We began with a 63-residue minibinder that laid two helices against its target, ribosome-binding factor A from the Patescibacteria group. Every structure and binding effect that follows was computed, not measured.

The target: MSRMEQVNELLRGELANLISREITLDNGLITIIYVKCSPNLNQATVGISVLPETMSGTALRALRKHSSGFSGILKKKISLKFIPKFRWVVDSQERYAVEIDNAINEINKRDD

The starting design: DEEESEEDKEENIENLIKRLKRLHKILIKVLASGDDDDESKKEMKQIIRLFILHFIELAKVLQ

Predicted starting complex, target first:
Amino acid sequence: MSRMEQVNELLRGELANLISREITLDNGLITIIYVKCSPNLNQATVGISVLPETMSGTALRALRKHSSGFSGILKKKISLKFIPKFRWVVDSQERYAVEIDNAINEINKRDD
Amino acid sequence: DEEESEEDKEENIENLIKRLKRLHKILIKVLASGDDDDESKKEMKQIIRLFILHFIELAKVLQ
């Protein structure tokens, strides 16, 4: 696993925990699908999935409201030299959807 | 790069289980509605994909 992949995974885990503690969606769930830091670590794109999809706007507003607080907490908790600025985007589950679609396609091959 | 303690690993597992429990509640709610339109089918696919993702993540942590 590369250095950048290690940073991405560290941030994904830590942000997932922070979201679980700090953000409550009534009958909803925010899941982090990926983190992609810029090479200079000044910005990170955070792809999220929101259940139900109709809560995506509410989820983005809550995440944006908490972004600076999350950065402050992470500065104290983890030993990264830089904590990137987070850019929250709703990911239509493309990353893991590809992996699942591949598994479904293998099942369909059995139908021959 | 972070040196993770056993307490941090256990916290990660606990948080994964909390998300799985929330996902389970959402699944029950969707199944109880009984809707069979395209939007409900799309939501069910999303729920199943998230279960799979969370189980994969749990398996990684348990290694």
């Amino acid at each position: 696993m590369s250095r950048m992949e290690q940073v991405n995974e560290l941030l994904r885990g830590e942000l997932a925990n922070l979201i679980s503690r700090e953000i409550t969606l009534d009958n909803g769930l925010i899941t982090i699908i990926y983190v992609k830091c810029s090479p200079n670590l000044n910005q990170a794109t955070v792809g999220i999935s929101v259940l139900p999809e109709t809560m995506s706007g509410t989820a983005l507003r809550a995440l944006r409201k908490h972004s600076s607080g999350f950065s402050g907490i992470l500065k104290k908790k983890i030993s990264l030299k830089f904590i990137p600025k987070f850019r929250w985007v709703v990911d239509s589950q493309e990353r893991y959807a590809v992996e699942i679609d591949n598994a479904i396609n293998e099942i369909n091959k059995r139908d021959d | 790069d972070e040196e993770e303690s056993e307490e941090d690993k256990e916290e990660n597992i606990e948080n994964l289980i909390k998300r799985l429990k929330r996902l389970h509640k959402i699944l029950i709610k969707v199944l109880a509605s009984g809707d069979d339109d395209d939007e409900s089918k799309k939501e069910m696919k999303q729920i199943i994909r998230l279960f799979i993702l969370h189980f994969i993540e749990l398996a990684k942590v348990l290694q």

On the binder's first helix, E11, N12, N15 and R19 made polar contacts with target N17, S20 and R21, while R19, R22 and L23 gathered around target L29. The second helix crossed the target's strands at T31 and L51 and reached its helical residues R12, Y96 and I100. This was our first working design.

## Mutant 1

We changed E to Y at position 2, a loop site without steady contacts, and L to S at position 53, which rested on target Y96. The mutant was predicted to bind less avidly than the working design. It had no reliable pose, though serine may have been too small for position 53.

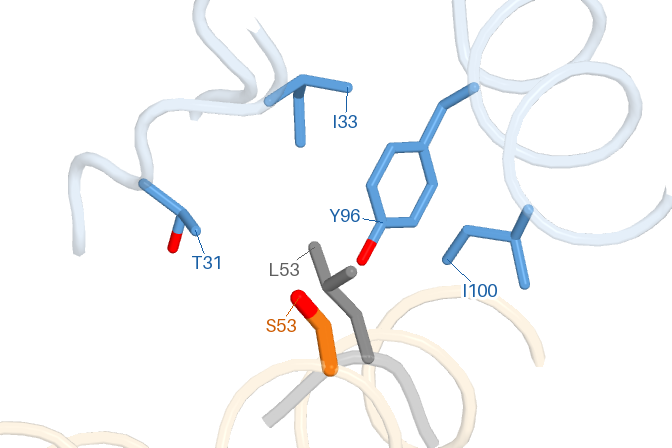
L to S at position 53, old side chain gray and new orange, with target T31, I33, Y96 and I100 in blue. In every panel, a dashed line is a polar contact in that particular model; the text follows the consensus of the predictions, so the two can differ.

## Mutant 2

Next came R to K at position 22, which lay against target L29, and E to T at position 57, which paired with target R12 near the like-charged E9. The computed verdict was neutral, and we kept neither. K22 hydrogen-bonded to the target backbone at L25 and G28, perhaps offsetting the lost salt bridge.

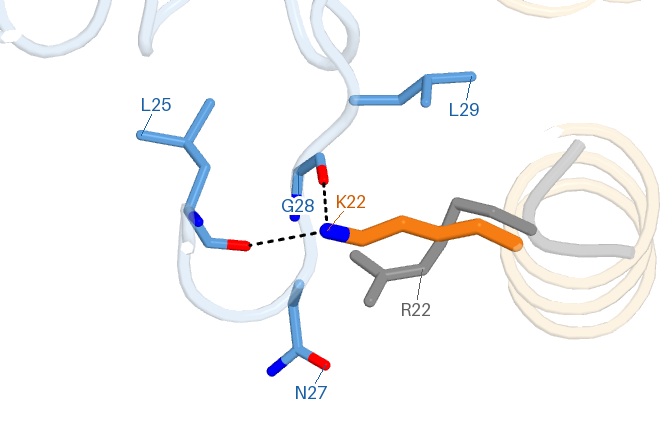
R to K at position 22, with target L25, G28 and L29.

## Mutant 3

We tried R to Q at position 19, which contacted target S20 and L29, and I to A at position 47, which touched target L51. Think of this pair as a predicted downgrade. No dependable pose emerged; shortening a contact on each helix may have loosened both.

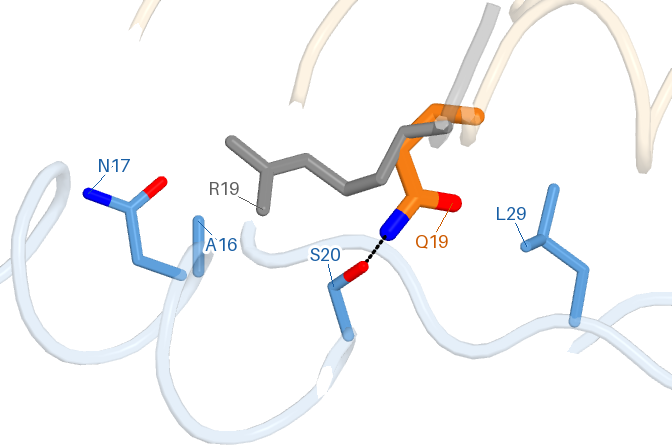
R to Q at position 19, with target S20 and L29.

## Mutant 4

Here we changed N to T at position 15, which hydrogen-bonded to target N17, and H to V at position 54, which leaned on target T31. With both in place, predicted binding was weaker. The binder's placement was too uncertain for contacts to explain why.

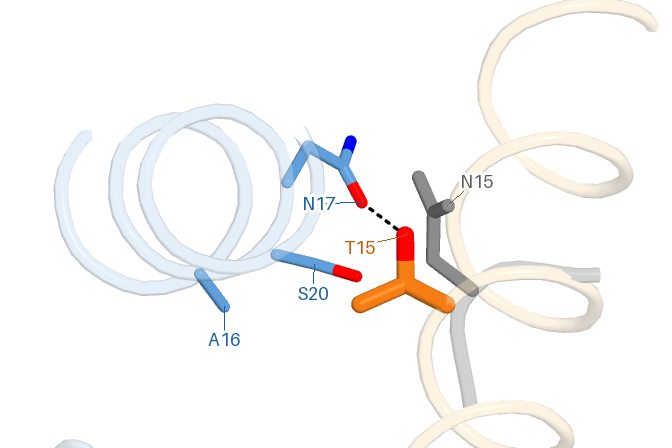
N to T at position 15, with target A16, N17 and S20.

## Mutant 5

We changed D to S at positions 1 and 8, neither in steady contact, and L to H at position 53, against target Y96. This mutant was expected to bind more avidly and became the working design. H53 retained target Y96, added T31 and I33, and hydrogen-bonded to the I32 backbone; binder K60 also paired with target E9. A ring that both packs and hydrogen-bonds plausibly suited this strand, though the serines may have contributed.

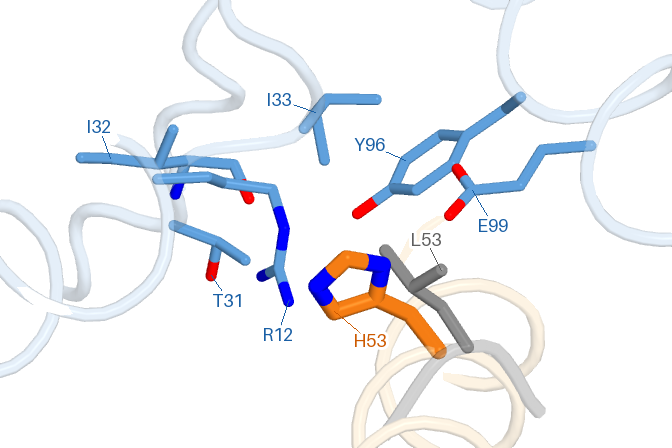
L to H at position 53, with target T31, I32, I33 and Y96.

## Mutant 6

We then made S to D at position 1, still without a partner, and E to S at position 57, which bridged to target R12. The prediction called this destabilizing for binding. S57 only grazed R12, and binder H53 left target T31. Losing the bridge may have hurt here because, unlike in mutant 2, nothing compensated.

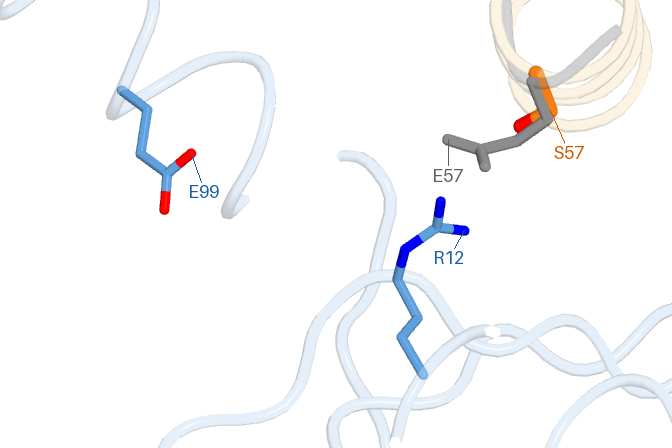
E to S at position 57, with target R12 and E99.

## Mutant 7

This mutant combined L to F at position 23, on target L29, with H to S at position 54, on target T31. It amounted to a large predicted downgrade, without a trustworthy pose. Phenylalanine may have crowded one site, or serine left a gap at the other.

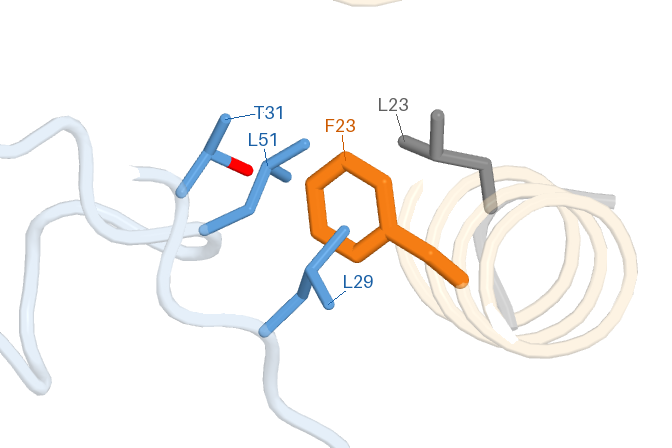
L to F at position 23, laid onto the earlier design's pose, with target L29, T31 and L51.

## Mutant 8

We changed E to M at position 4, an unengaged loop site, and Q to K at position 46, which contacted target S49, V50 and L51. With these in place, predicted binding was far stronger, and we carried both forward.

M4 settled onto target L10 and G13. K46 kept target V50 and L51, trading the S49 hydrogen bond for a salt bridge with E53. Binder S8 gained hydrogen bonds to target E14, N17 and K77, although binder E11 lost target K77 and H53 lost target T31. Anchoring the loop and pairing charges could both have helped.

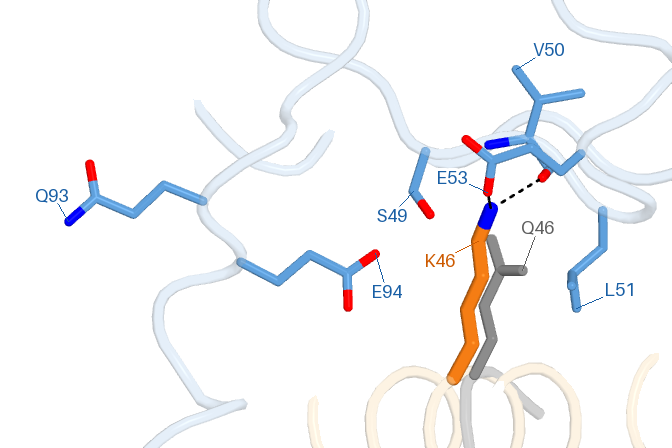
Q to K at position 46, with target S49, V50, L51 and E53.

## Mutant 9

Next were E to D at position 2, by now paired with target R3, and L to Y at position 50, against target T31 and L51. The computed verdict was strongly destabilizing for binding. No pose was convincing, but tyrosine may have been too bulky against the strands.

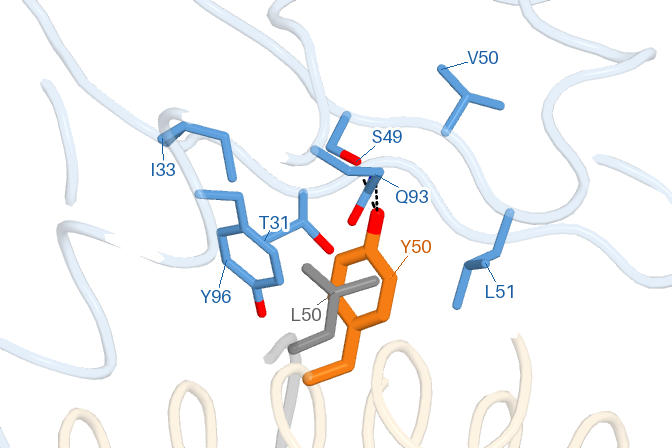
L to Y at position 50, with target T31, I33 and L51.

## Mutant 10

At those same contacts, we paired E to D at position 2 with L to I at position 50. Think of this as a steep predicted downgrade. I50 still touched target T31 and L51, but D2 lost target R3, M4 lost its packing, and S8 lost target E14. The shorter acid may have released the loop, though isoleucine's branching could also have mattered.

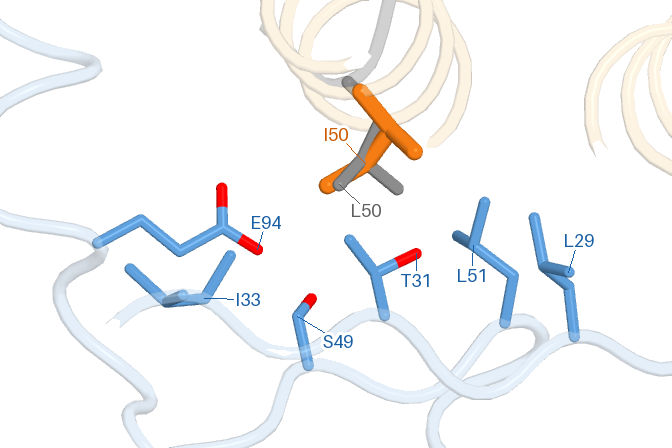
L to I at position 50, with target T31 and L51.

## Mutant 11

We combined E to V at position 3, which skimmed target L10, with L to Y at position 50, on target T31 and L51. With these, modelled binding was far weaker and the pose unresolved. Two losses alongside different mutations cast suspicion on tyrosine, without isolating it.

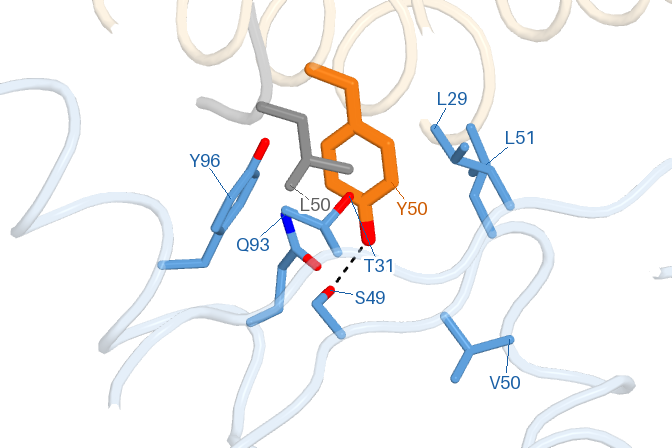
L to Y at position 50, with target L29, T31 and L51.

## Mutant 12

We changed E to R at position 11, which touched target N17 and paired with R21, and I to L at position 56, on target Y96. The mutant was predicted to bind far less avidly. L56 kept its contact, but R11 faced the positive target residues R21 and K77, and binder M4 and S8 lost contacts. Repulsion seemed the likeliest cause.

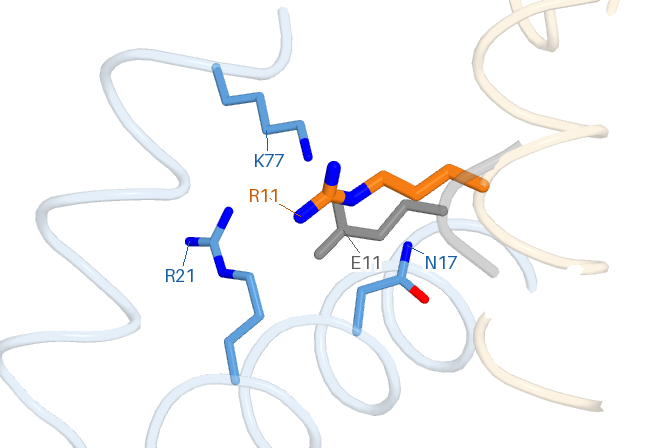
E to R at position 11, with target N17, R21 and K77.

## Mutant 13

Then came E to L at position 2, the partner of target R3, and I to W at position 26, which now only brushed target L29 and L51. The prediction called this stabilizing for binding, and both joined the working design. L2 lay against target R3 and Q6, while W26 covered target N27, L51 and P52. Added packing at either site could explain the gain.

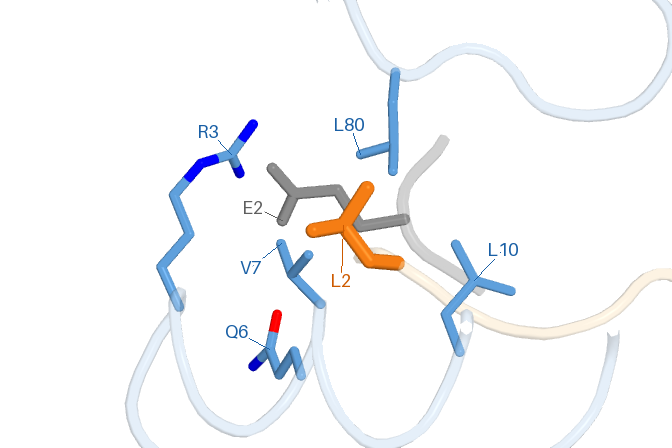
E to L at position 2, with target R3 and Q6.

## Mutant 14

We tried L to Q at position 2, on target R3 and Q6, and K to Y at position 60, which bridged to target E9 near R12. This was a major predicted downgrade. Q2 retained only target Q6, and Y60 scarcely reached target Y96. Reduced packing, the missing salt bridge, or both were probably responsible.

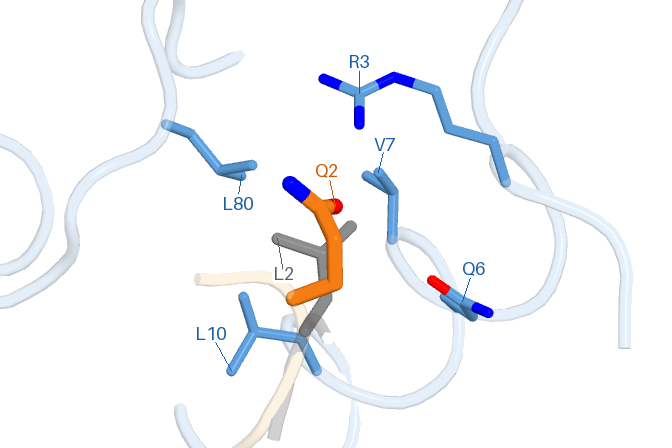
L to Q at position 2, with target R3 and Q6.

## Mutant 15

We changed E to P at position 7, N to A at position 12 and I to K at position 56. Of these, only N12 had a steady contact, hydrogen-bonding to target N17. With all three in place, predicted binding was far weaker. K56 paired with target E99, but A12 let go, and binder L2, M4 and S8 lost contacts. Alanine lacks asparagine's amide, and proline may have disturbed the first helix.

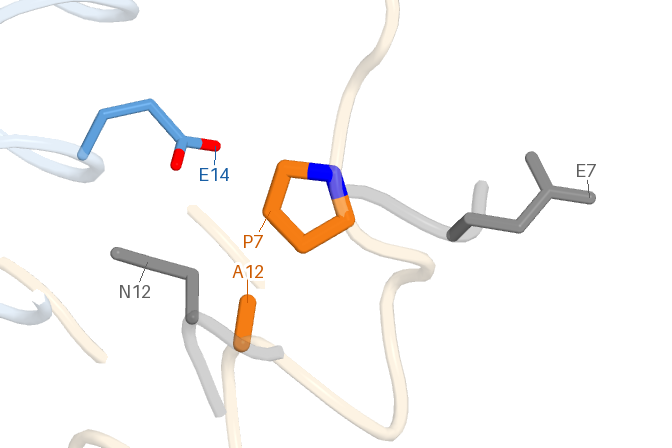
N to A at position 12 and E to P at position 7, with target E14 and the old binder laid onto the new pose.

## Mutant 16

We made E to R at position 3, which grazed target L10, plus K to R at position 42 and I to K at position 56, both without steady partners. The mutant was expected to bind much as the working design did, and we set it aside. The new side chains made glancing contact at most, probably explaining the tolerance, although binder I52 lost target I100.

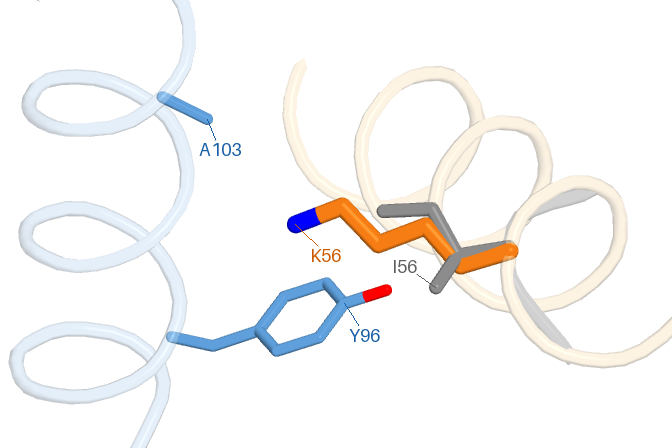
I to K at position 56, with target Y96 and A103.

## Mutant 17

We paired E to R at position 43, lightly touching target L51, with I to K at the unengaged position 56. The computed verdict was neutral, so the working design stood. R43 merely brushed target L51 and P52, and K56 found no steady partner, suggesting that both were peripheral.

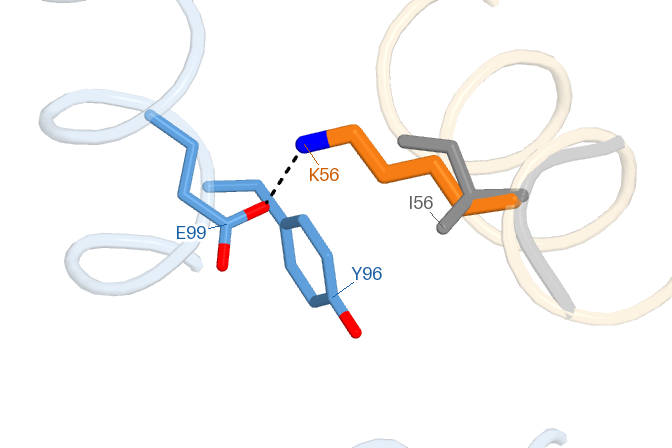
I to K at position 56, with target Y96 and E99.

## What the predictions favored

The best design overall was mutant 13: SLEMSEESKEENIENLIKRLKRLHKWLIKVLASGDDDDESKKEMKKIIRLFIHHFIELAKVLQ

It carried S1, L2, M4, S8, W26, K46 and H53, had a confidently modelled interface, and was predicted to bind far better than the start.

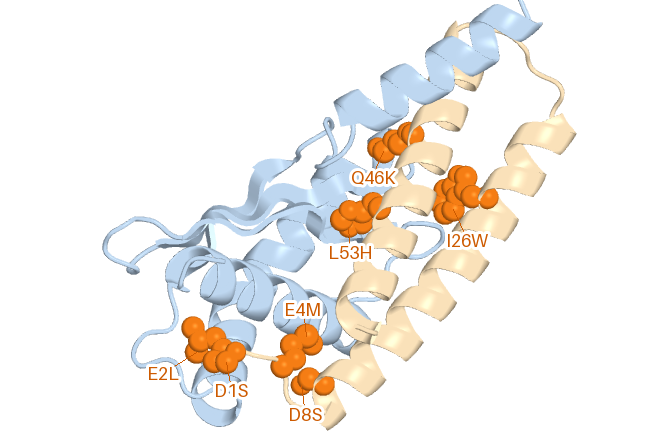
The final complex, target pale blue and binder pale orange, with side chains that differ from the start as orange spheres.

So what did this target want? Because mutations came in groups, individual preferences remain inferences. Along the target's first helix, the predictions favored hydrophobic binder residues at positions 2 and 4, hydrogen-bonding ones at 8, 12 and 15, and an acid at 11. Around target L29, T31 and L51, they favored binder R19, leucines at 23 and 50, I47, H54 and a broad aromatic at 26, with histidine at 53 bonding to the strand backbone. Complementary charges completed the interface: binder K46, E57 and K60 faced target E53, R12 and E9, respectively.

The predictions argued against a positive charge at 11, tyrosine or isoleucine at 50, serine at 53 or 54, and mutations that pulled the binder's opening loop off the target.